The target is an AraC-type arabinose-binding/dimerisation domain-containing protein, possibly a single domain of it.

Target sequence: MPRLIASPTVVQAAGNKPKRIEEFVGRVNTQTEGVSVARMKSPPGWIEPGQRPDFEEITVVLQGTVRVHHEAGVLEVPAGQAVITAPGEWVKYETPDGAEYIAICLPAFSPDTVHRDETP

Starting nanobody, numbered sequentially along the chain: EVQLVESGGGLVQAGGSLRLSCAASGSISSDSIMGWYRQAPGKQRVVVASIYTDGITQYSNSVKGRFTISRDNAKNTVYLQMNSLKPEDTAVYYCWLWDGIGSDYWGQGTQVTVSS

Predicted starting complex, target first:
């Protein structure tokens, strides 16, 4: 039987500016551990601390560009493209011109598994 | 386009209170974020508190328990109740809004000075 998720739960974001995170599936909204799916709306100039998560993350960019810093350089992910980051990989995200994107984490996102650097 | 007008800043003794307010003009979406930043002399502008339309709030560690952010969605107005003020809270306080699309918006800033 298909299950309607009538509304997401808005969760708090890391970074230098507030952004909107709507978790549709995950530990908070649906008590799901295997995967999380969230819609992200980040303002221009948003940047967060680097992280070395225990989870795989897939980011599908719907509008704007997500900039991904990694140990070997910088990747720009514009609208219509996506990026996969592996568990244990160091990454740092920013949205210089703002962006809307979907973040999928496997297993589900948790503050305990994201392993963010100390800011700044 | 949106304009933000702040008020409520001023000079206050340590331990005192101030209440900042900021009214937003224009059309604001139901998933907007409003907030307050501050900039002390010689320092970067940093977020102090933010609030979503559904009332979820976030505070910097330096103000938790002393400051309370609130918003009136019908008036598109955000408030910052600042209690137990310290000299370290001296800064220009800026209202901030992001409507979830395009650019974010800033107020002109209001000076808060806390004397010892």
């Amino acid at each position: 039987m298909p299950r309607l998720i009538a509304s997401p739960t808005v969760v708090q974001a890391a970074g230098n500016k507030p952004k909107r995170i709507e978790e549709f599936v995950g530990r908070v909204n649906t008590q799901t551990e295997g995967v999380s799916v969230a819609r992200m709306k980040s303002p221009p100039g948003w940047i967060e601390p680097g992280q070395r998560p225990d989870f795989e993350e897939i980011t599908v960019v719907l509008q704007g560009t997500v900039r991904v810093h990694h140990e070997a350089g910088v990747l720009e992910v514009p609208a219509g493209q996506a990026v996969i980051t592996a568990p244990g990989e160091w990454v740092k995200y920013e949205t210089p011109d703002g962006a809307e994107y979907i973040a999928i984490c496997l297993p589900a996102f948790s503050p305990d598994t994201v392993h963010r650097d100390e800011t700044p | 386009e949106v304009q933000l007008v702040e008020s409520g800043g001023g000079l206050v003794q340590a331990g005192g209170s101030l209440r900042l307010s900021c009214a937003a003009s224009g059309s604001i979406s139901s998933d907007s974020i409003m907030g307050w930043y501050r900039q002390a002399p010689g320092k970067q502008r940093v977020v102090v508190a933010s609030i979503y339309t559904d009332g979820i709030t976030q505070y910097s560690n330096s103000v938790k328990g002393r400051f309370t952010i609130s918003r009136d969605n019908a008036k598109n107005t955000v408030y910052l109740q600042m209690n137990s003020l310290k000299p370290e809270d001296t800064a220009v306080y800026y209202c901030w809004l992001w409507d979830g699309i395009g650019s974010d918006y800033w107020g002109q800033g209001t000076q808060v000075t806390v004397s010892s």

All structures and binding outcomes here come from computation, and none is an experimental measurement.

Mutant I56L/Q58N/D104S is predicted to bind far worse than the starting design, which serves as the baseline. In that design, the binder's CDR2 residues Ile56 and Gln58 rest against target Val10 and Gln12, and Asp104 in CDR3 forms a salt bridge with target Lys17. The mutant has no reliable docked position. Serine cannot supply the charge for that bridge, a plausible cost, but the three mutations cannot be judged separately.

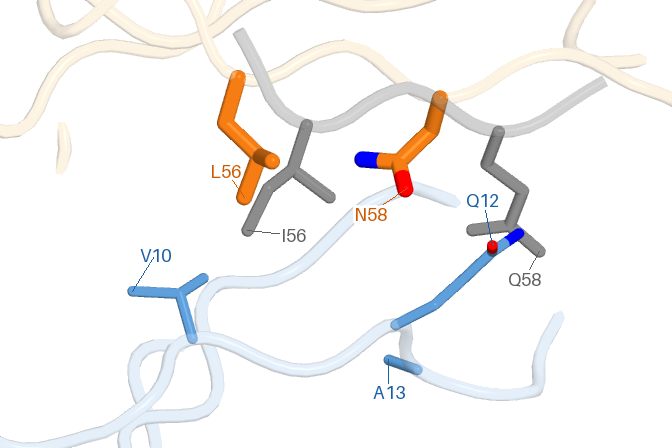
Q58N and I56L near target Val10, Gln12 and Ala13, with old side chains in gray, new ones in orange and target residues in blue. In every panel, a dashed line is a polar contact in that particular model; the text goes by what most predictions agree on, which may be fewer bonds.

With W98M, predicted affinity is much lower. The binder's Trp98, in CDR3, lies against the target stretch Lys41, Ser42, Pro43 and Pro44, and with methionine there the model cannot settle on a complex. A flat ring can cover prolines and the hydrocarbon part of a lysine together, which a thin, flexible chain probably does poorly.

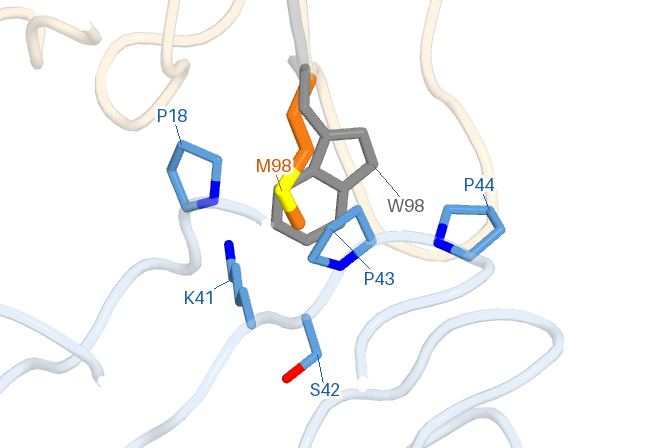
W98M with target Pro18, Lys41, Ser42, Pro43 and Pro44.

W98F leaves predicted affinity about unchanged. Phenylalanine keeps the packing on target Lys41, Ser42 and Pro43 but no longer reaches Pro44, while the binder's Asp31 gains a salt bridge with target Arg20. A smaller aromatic ring seems adequate here. The starting design remains the baseline.

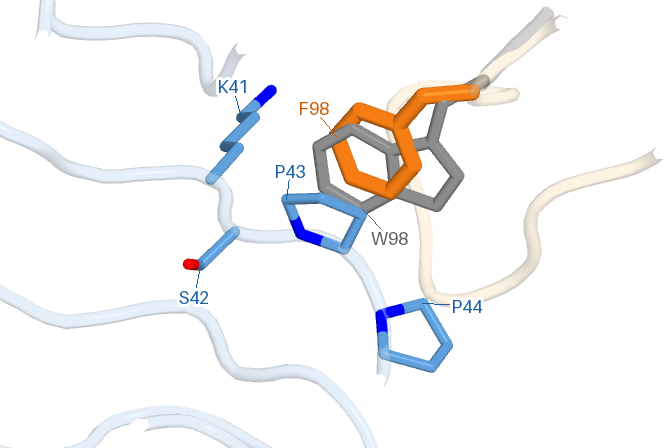
W98F beside target Lys41, Ser42, Pro43 and Pro44.

The calculation strongly disfavors D31L/Y52Q/W98L. In the baseline, Asp31 of CDR1 pairs with target Lys41, though it also sits near the like-charged Glu22. Tyr52 of CDR2 leans on target Val10 and Arg20 and hydrogen bonds to the backbone of Lys19. The mutant gives up a charge and two aromatic rings at once, and no dependable arrangement emerges to show which loss matters most.

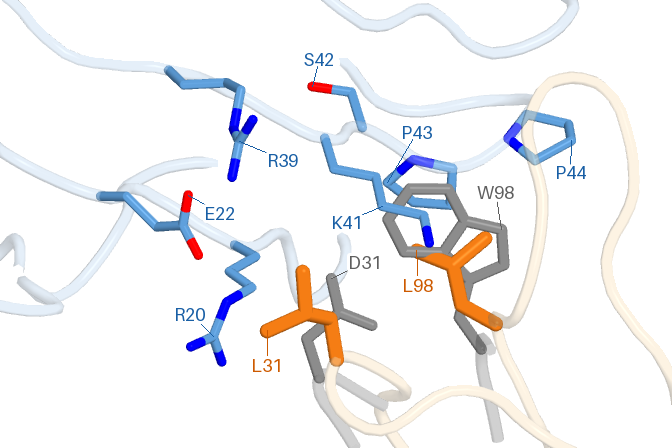
W98L and D31L among target Arg20, Glu22, Arg39 and Lys41 through Pro44.

D31P/S50D/G102Q is far less likely to bind, by the model. Proline removes the acid facing target Lys41 and constrains the CDR1 backbone. Aspartate puts a charge where the binder's small Ser50 meets the nonpolar ring of target Pro18, and glutamine adds bulk where Gly102 of CDR3 only grazes target Pro44. Any of these could hurt, and the docking is too uncertain to choose among them.

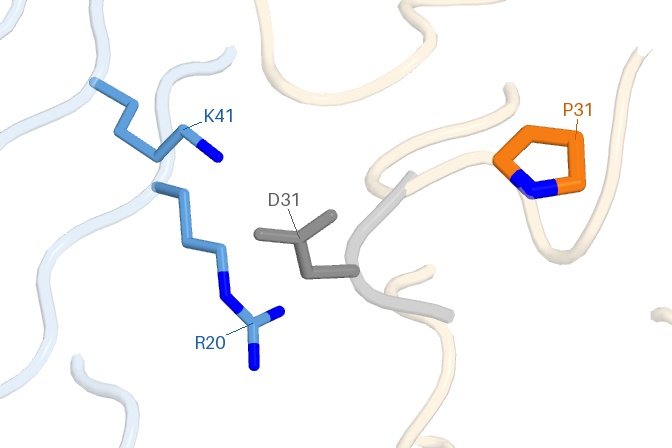
D31P near target Arg20 and Lys41, with the mutant laid onto the baseline's pose.

Predicted affinity is higher for W98F/G102N/D104E. Phe98 covers the same target stretch as the tryptophan, Lys41 through Pro44. Glu104 keeps the salt bridge with target Lys17 and, longer by one methylene, also packs against Pro44. Asn102 merely brushes target Pro44 and Asp97. Since W98F alone was neutral, the added reach of Glu104 is an attractive explanation, but it is not tested in isolation. All three mutations enter the baseline.

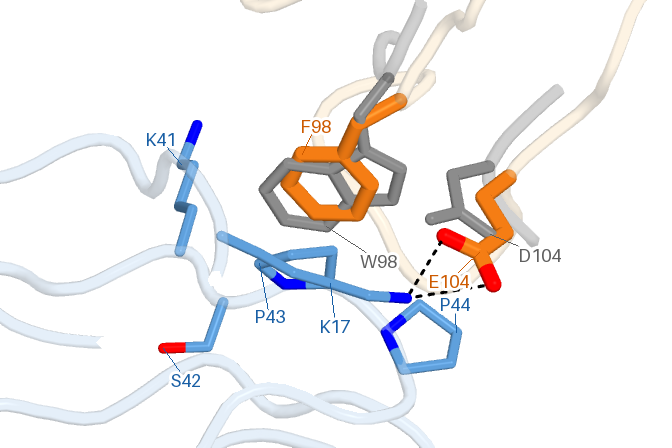
W98F and D104E with target Lys17 and Lys41 through Pro44.

F98I is predicted to bind much worse. Isoleucine holds on to target Pro43 and Pro44 but loses Lys41 and Ser42. The effects spread: the binder's Ile33 in CDR1 leaves target Lys19 and Arg20, while its Ile101 picks up target Gln63 and Gly98, and Tyr52 gains a hydrogen bond to the backbone of target Arg20. These new contacts do not compensate, which suggests that hydrophobicity alone cannot replace the ring's shape.

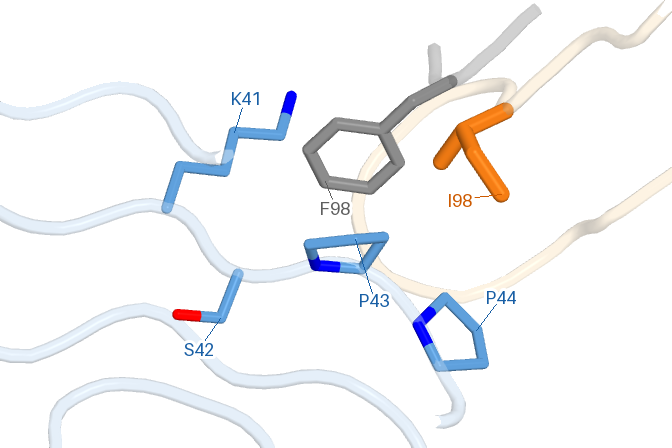
F98I against target Lys41, Ser42, Pro43 and Pro44.

For Q58N, the calculation shows no real preference. The binder's Gln58 packs against target Gln12, and the shorter asparagine hydrogen bonds to that residue instead. The exchange looks even, so the baseline keeps glutamine. This also makes Q58N a less likely cause of the drop in the first mutant, although the background differs.

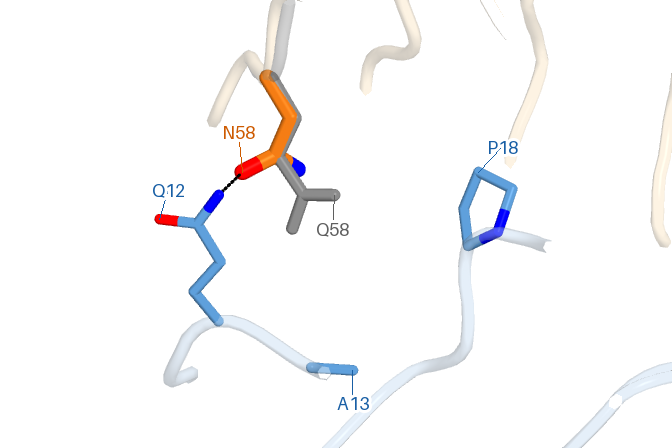
Q58N near target Gln12, Ala13 and Pro18.

Y52E is favored by the calculation. The binder loses the tyrosine's packing on target Val10 and Arg20, along with its hydrogen bond to the Lys19 backbone, and gains a salt bridge from Glu52 to Arg20. This face of the target is rich in basic side chains, and pairing with the arginine's charge appears to be worth more than resting a ring on it. Glu52 is carried forward into the baseline.

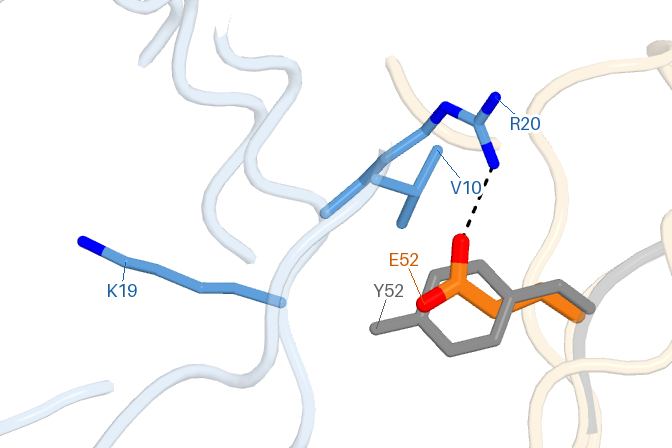
Y52E with target Val10, Lys19 and Arg20.

I33V/Q58L/G100Y has much lower predicted affinity. The binder's Ile33 spans target Pro18, Lys19 and Arg20, whereas valine, one carbon smaller, keeps no stable contact. Leu58 hardly reaches target Gln12. In CDR3, Tyr100 packs on target Arg20 and Lys41, where glycine only skimmed Lys41, but the binder's Asp31 and Phe98 both lose their packing on that lysine. The tyrosine may displace useful neighbors, though the shortened residue 33 could be just as responsible.

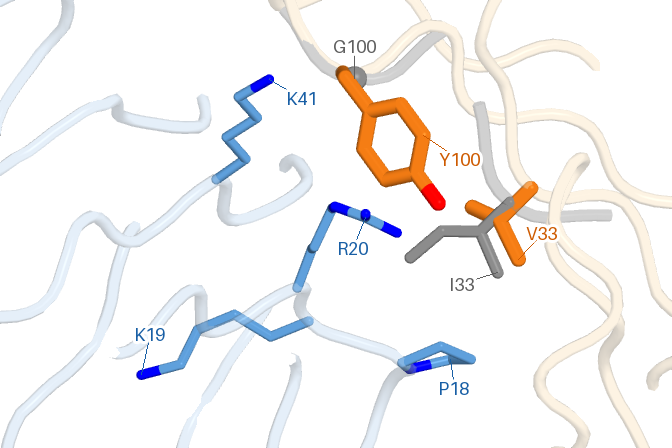
I33V and G100Y with target Pro18, Lys19, Arg20 and Lys41.

The model rates I33V/S50L/E52D as far less likely to bind. It gives no trustworthy placement, so only the baseline contacts offer clues. Valine shortens the side chain lying along target Pro18 to Arg20, leucine may crowd Pro18 where serine fits, and aspartate keeps the charge of Glu52 with less reach toward Arg20. Their individual effects are unresolved.

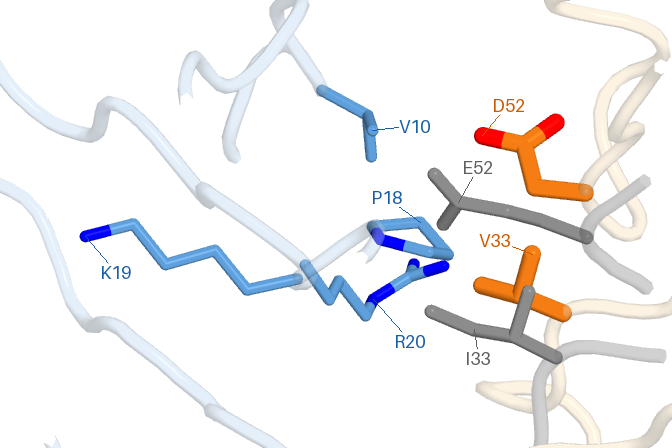
I33V and E52D near target Val10, Pro18, Lys19 and Arg20.

F98V is predicted to bind worse. Of the target stretch that phenylalanine covers, valine retains only Pro44. The binder's Gly100 backbone now hydrogen bonds to target Lys41, and Ile101 meets Lys41 and Gln63, but Ile33 loses target Pro18 and Lys19, and Gln58 loses Gln12. As with isoleucine, removing the ring seems to shift the nanobody at the expense of contacts well beyond CDR3.

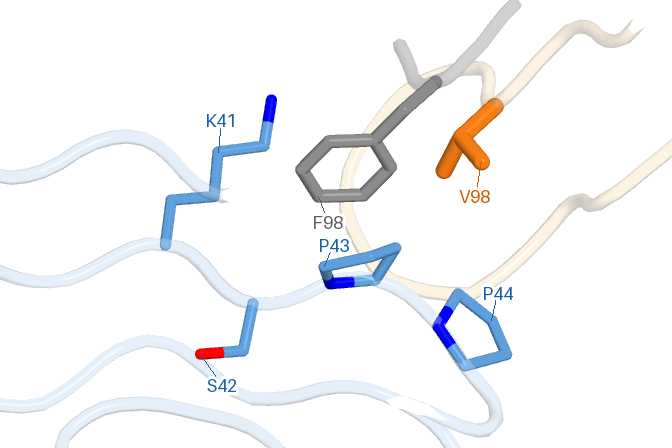
F98V beside target Lys41, Ser42, Pro43 and Pro44.

Predicted affinity is far lower with I33V/F98S/E104G. These mutations trim the binder's side chain on target Pro18 to Arg20, remove the ring on Lys41 to Pro44, and delete the acid paired with Lys17. The model finds no convincing way to dock the result. Given the single mutants at position 98, losing the ring may be enough, so little is learned about the other two sites.

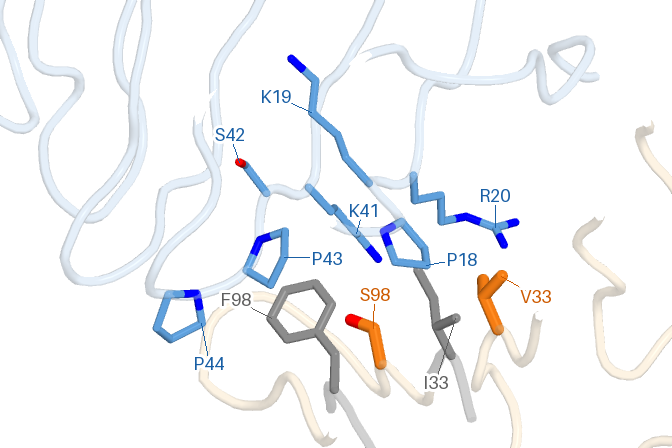
F98S and I33V with target Pro18 through Arg20 and Lys41 through Pro44.

D54E/I56L/N102S is more likely to bind, by the model. In CDR2, Glu54 preserves the salt bridge that aspartate made with target Arg20 and adds packing on Val10. Leu56 extends along target Val10, Val11 and Gln12, where isoleucine met only Val10. Ser102, like the asparagine before it, scarcely touches the target.

Elsewhere, the binder's Glu52 gains contact with target Val10, Asp31 packs on Arg20 and Gln58 hydrogen bonds to the Ala13 backbone, while Phe98 lets go of Pro44. A closer fit of CDR2 to this target loop is a likely reason for the gain, though the mutations arrive together. This mutant becomes the baseline.

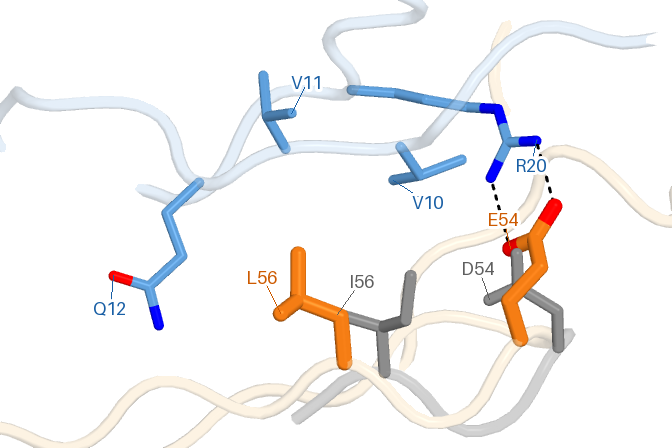
I56L and D54E with target Val10, Val11, Gln12 and Arg20.

The reversion E54D is disfavored by the calculation. Aspartate makes only glancing contact with target Val10 and, in this background, does not bridge to Arg20. The charge is the same, so glutamate's extra length probably lets it serve both partners. This isolates a contribution from Glu54, which stays in the baseline.

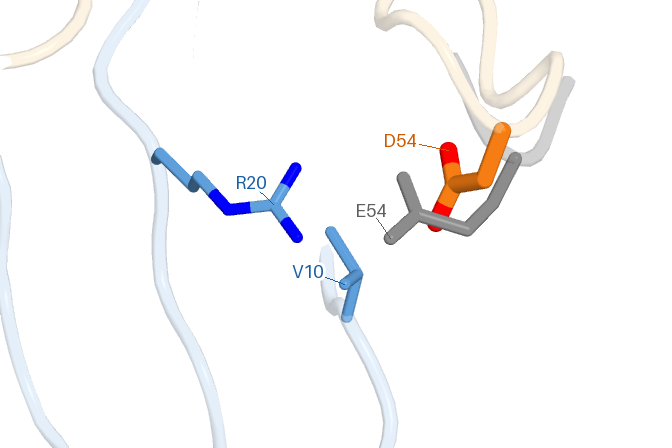
E54D near target Val10 and Arg20.

F98V, made on the current baseline, is predicted to bind far worse. Phenylalanine packs on target Lys41, Ser42 and Pro43, while valine is left with a faint touch on Pro43. The binder's Ile101 again gains contacts, with target Lys41, Gln63 and Gly98, and Asp31 loses its salt bridge to target Arg20. The revised CDR2 evidently does not make the ring dispensable.

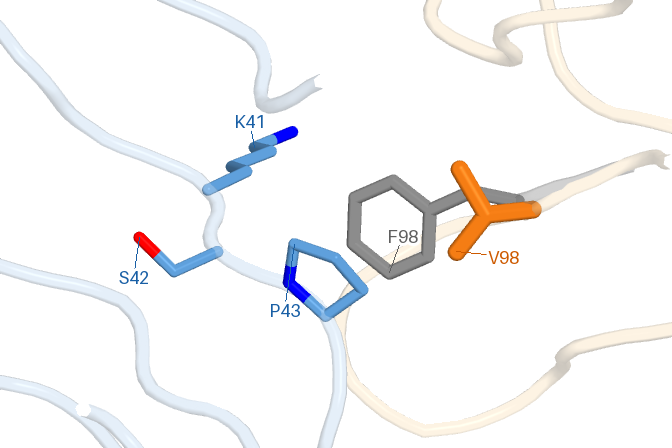
F98V with target Lys41, Ser42 and Pro43.

The best design overall is Y52E/D54E/I56L/W98F/G102S/D104E relative to the start. It is predicted to bind far better than the starting nanobody, and its interface is modelled with confidence.

Final sequence: EVQLVESGGGLVQAGGSLRLSCAASGSISSDSIMGWYRQAPGKQRVVVASIETEGLTQYSNSVKGRFTISRDNAKNTVYLQMNSLKPEDTAVYYCWLFDGISSEYWGQGTQVTVSS

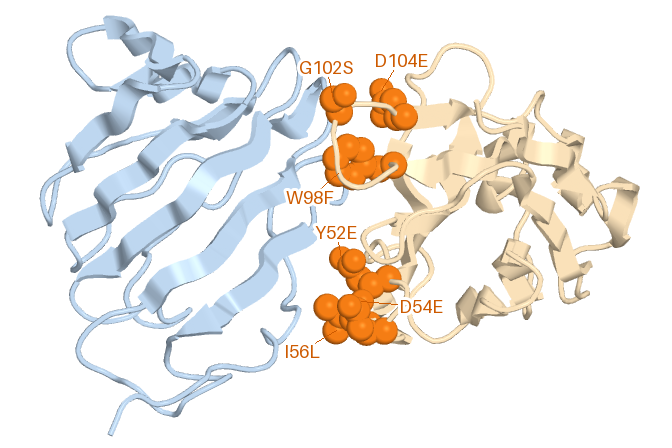
The whole final complex, with the target in pale blue, the binder in pale orange and side chains that differ from the start as orange spheres.

Against this target, the predictions favor an aromatic ring at binder position 98, lying over target Lys41, Ser42 and Pro43. Phenylalanine and tryptophan both serve, while methionine, isoleucine and valine each lower predicted affinity on their own.

They also favor acids facing the target's basic residues: binder Glu52 and Glu54 at Arg20, Asp31 at Arg20 and Lys41, and Glu104 at Lys17. Single mutants support glutamate over tyrosine at 52 and over aspartate at 54. The case for acids at 31 and 104 rests on contacts and combined mutations.

Packing completes the modelled interface. The binder's Ile33, Val47, Ser50 and Trp96 gather around target Pro18, and Leu56 lies along target Val10 to Gln12. Position 58 accepts either glutamine or asparagine where the two were compared, and position 102 makes little contact.

The clearest things to avoid are losing the ring at 98 and shortening the acid at 54. Valine at 33, a charged or bulky residue at 50, tyrosine at 100, and removal of the charge at 31 or 104 also appear only in strongly disfavored mutants, though always alongside other mutations.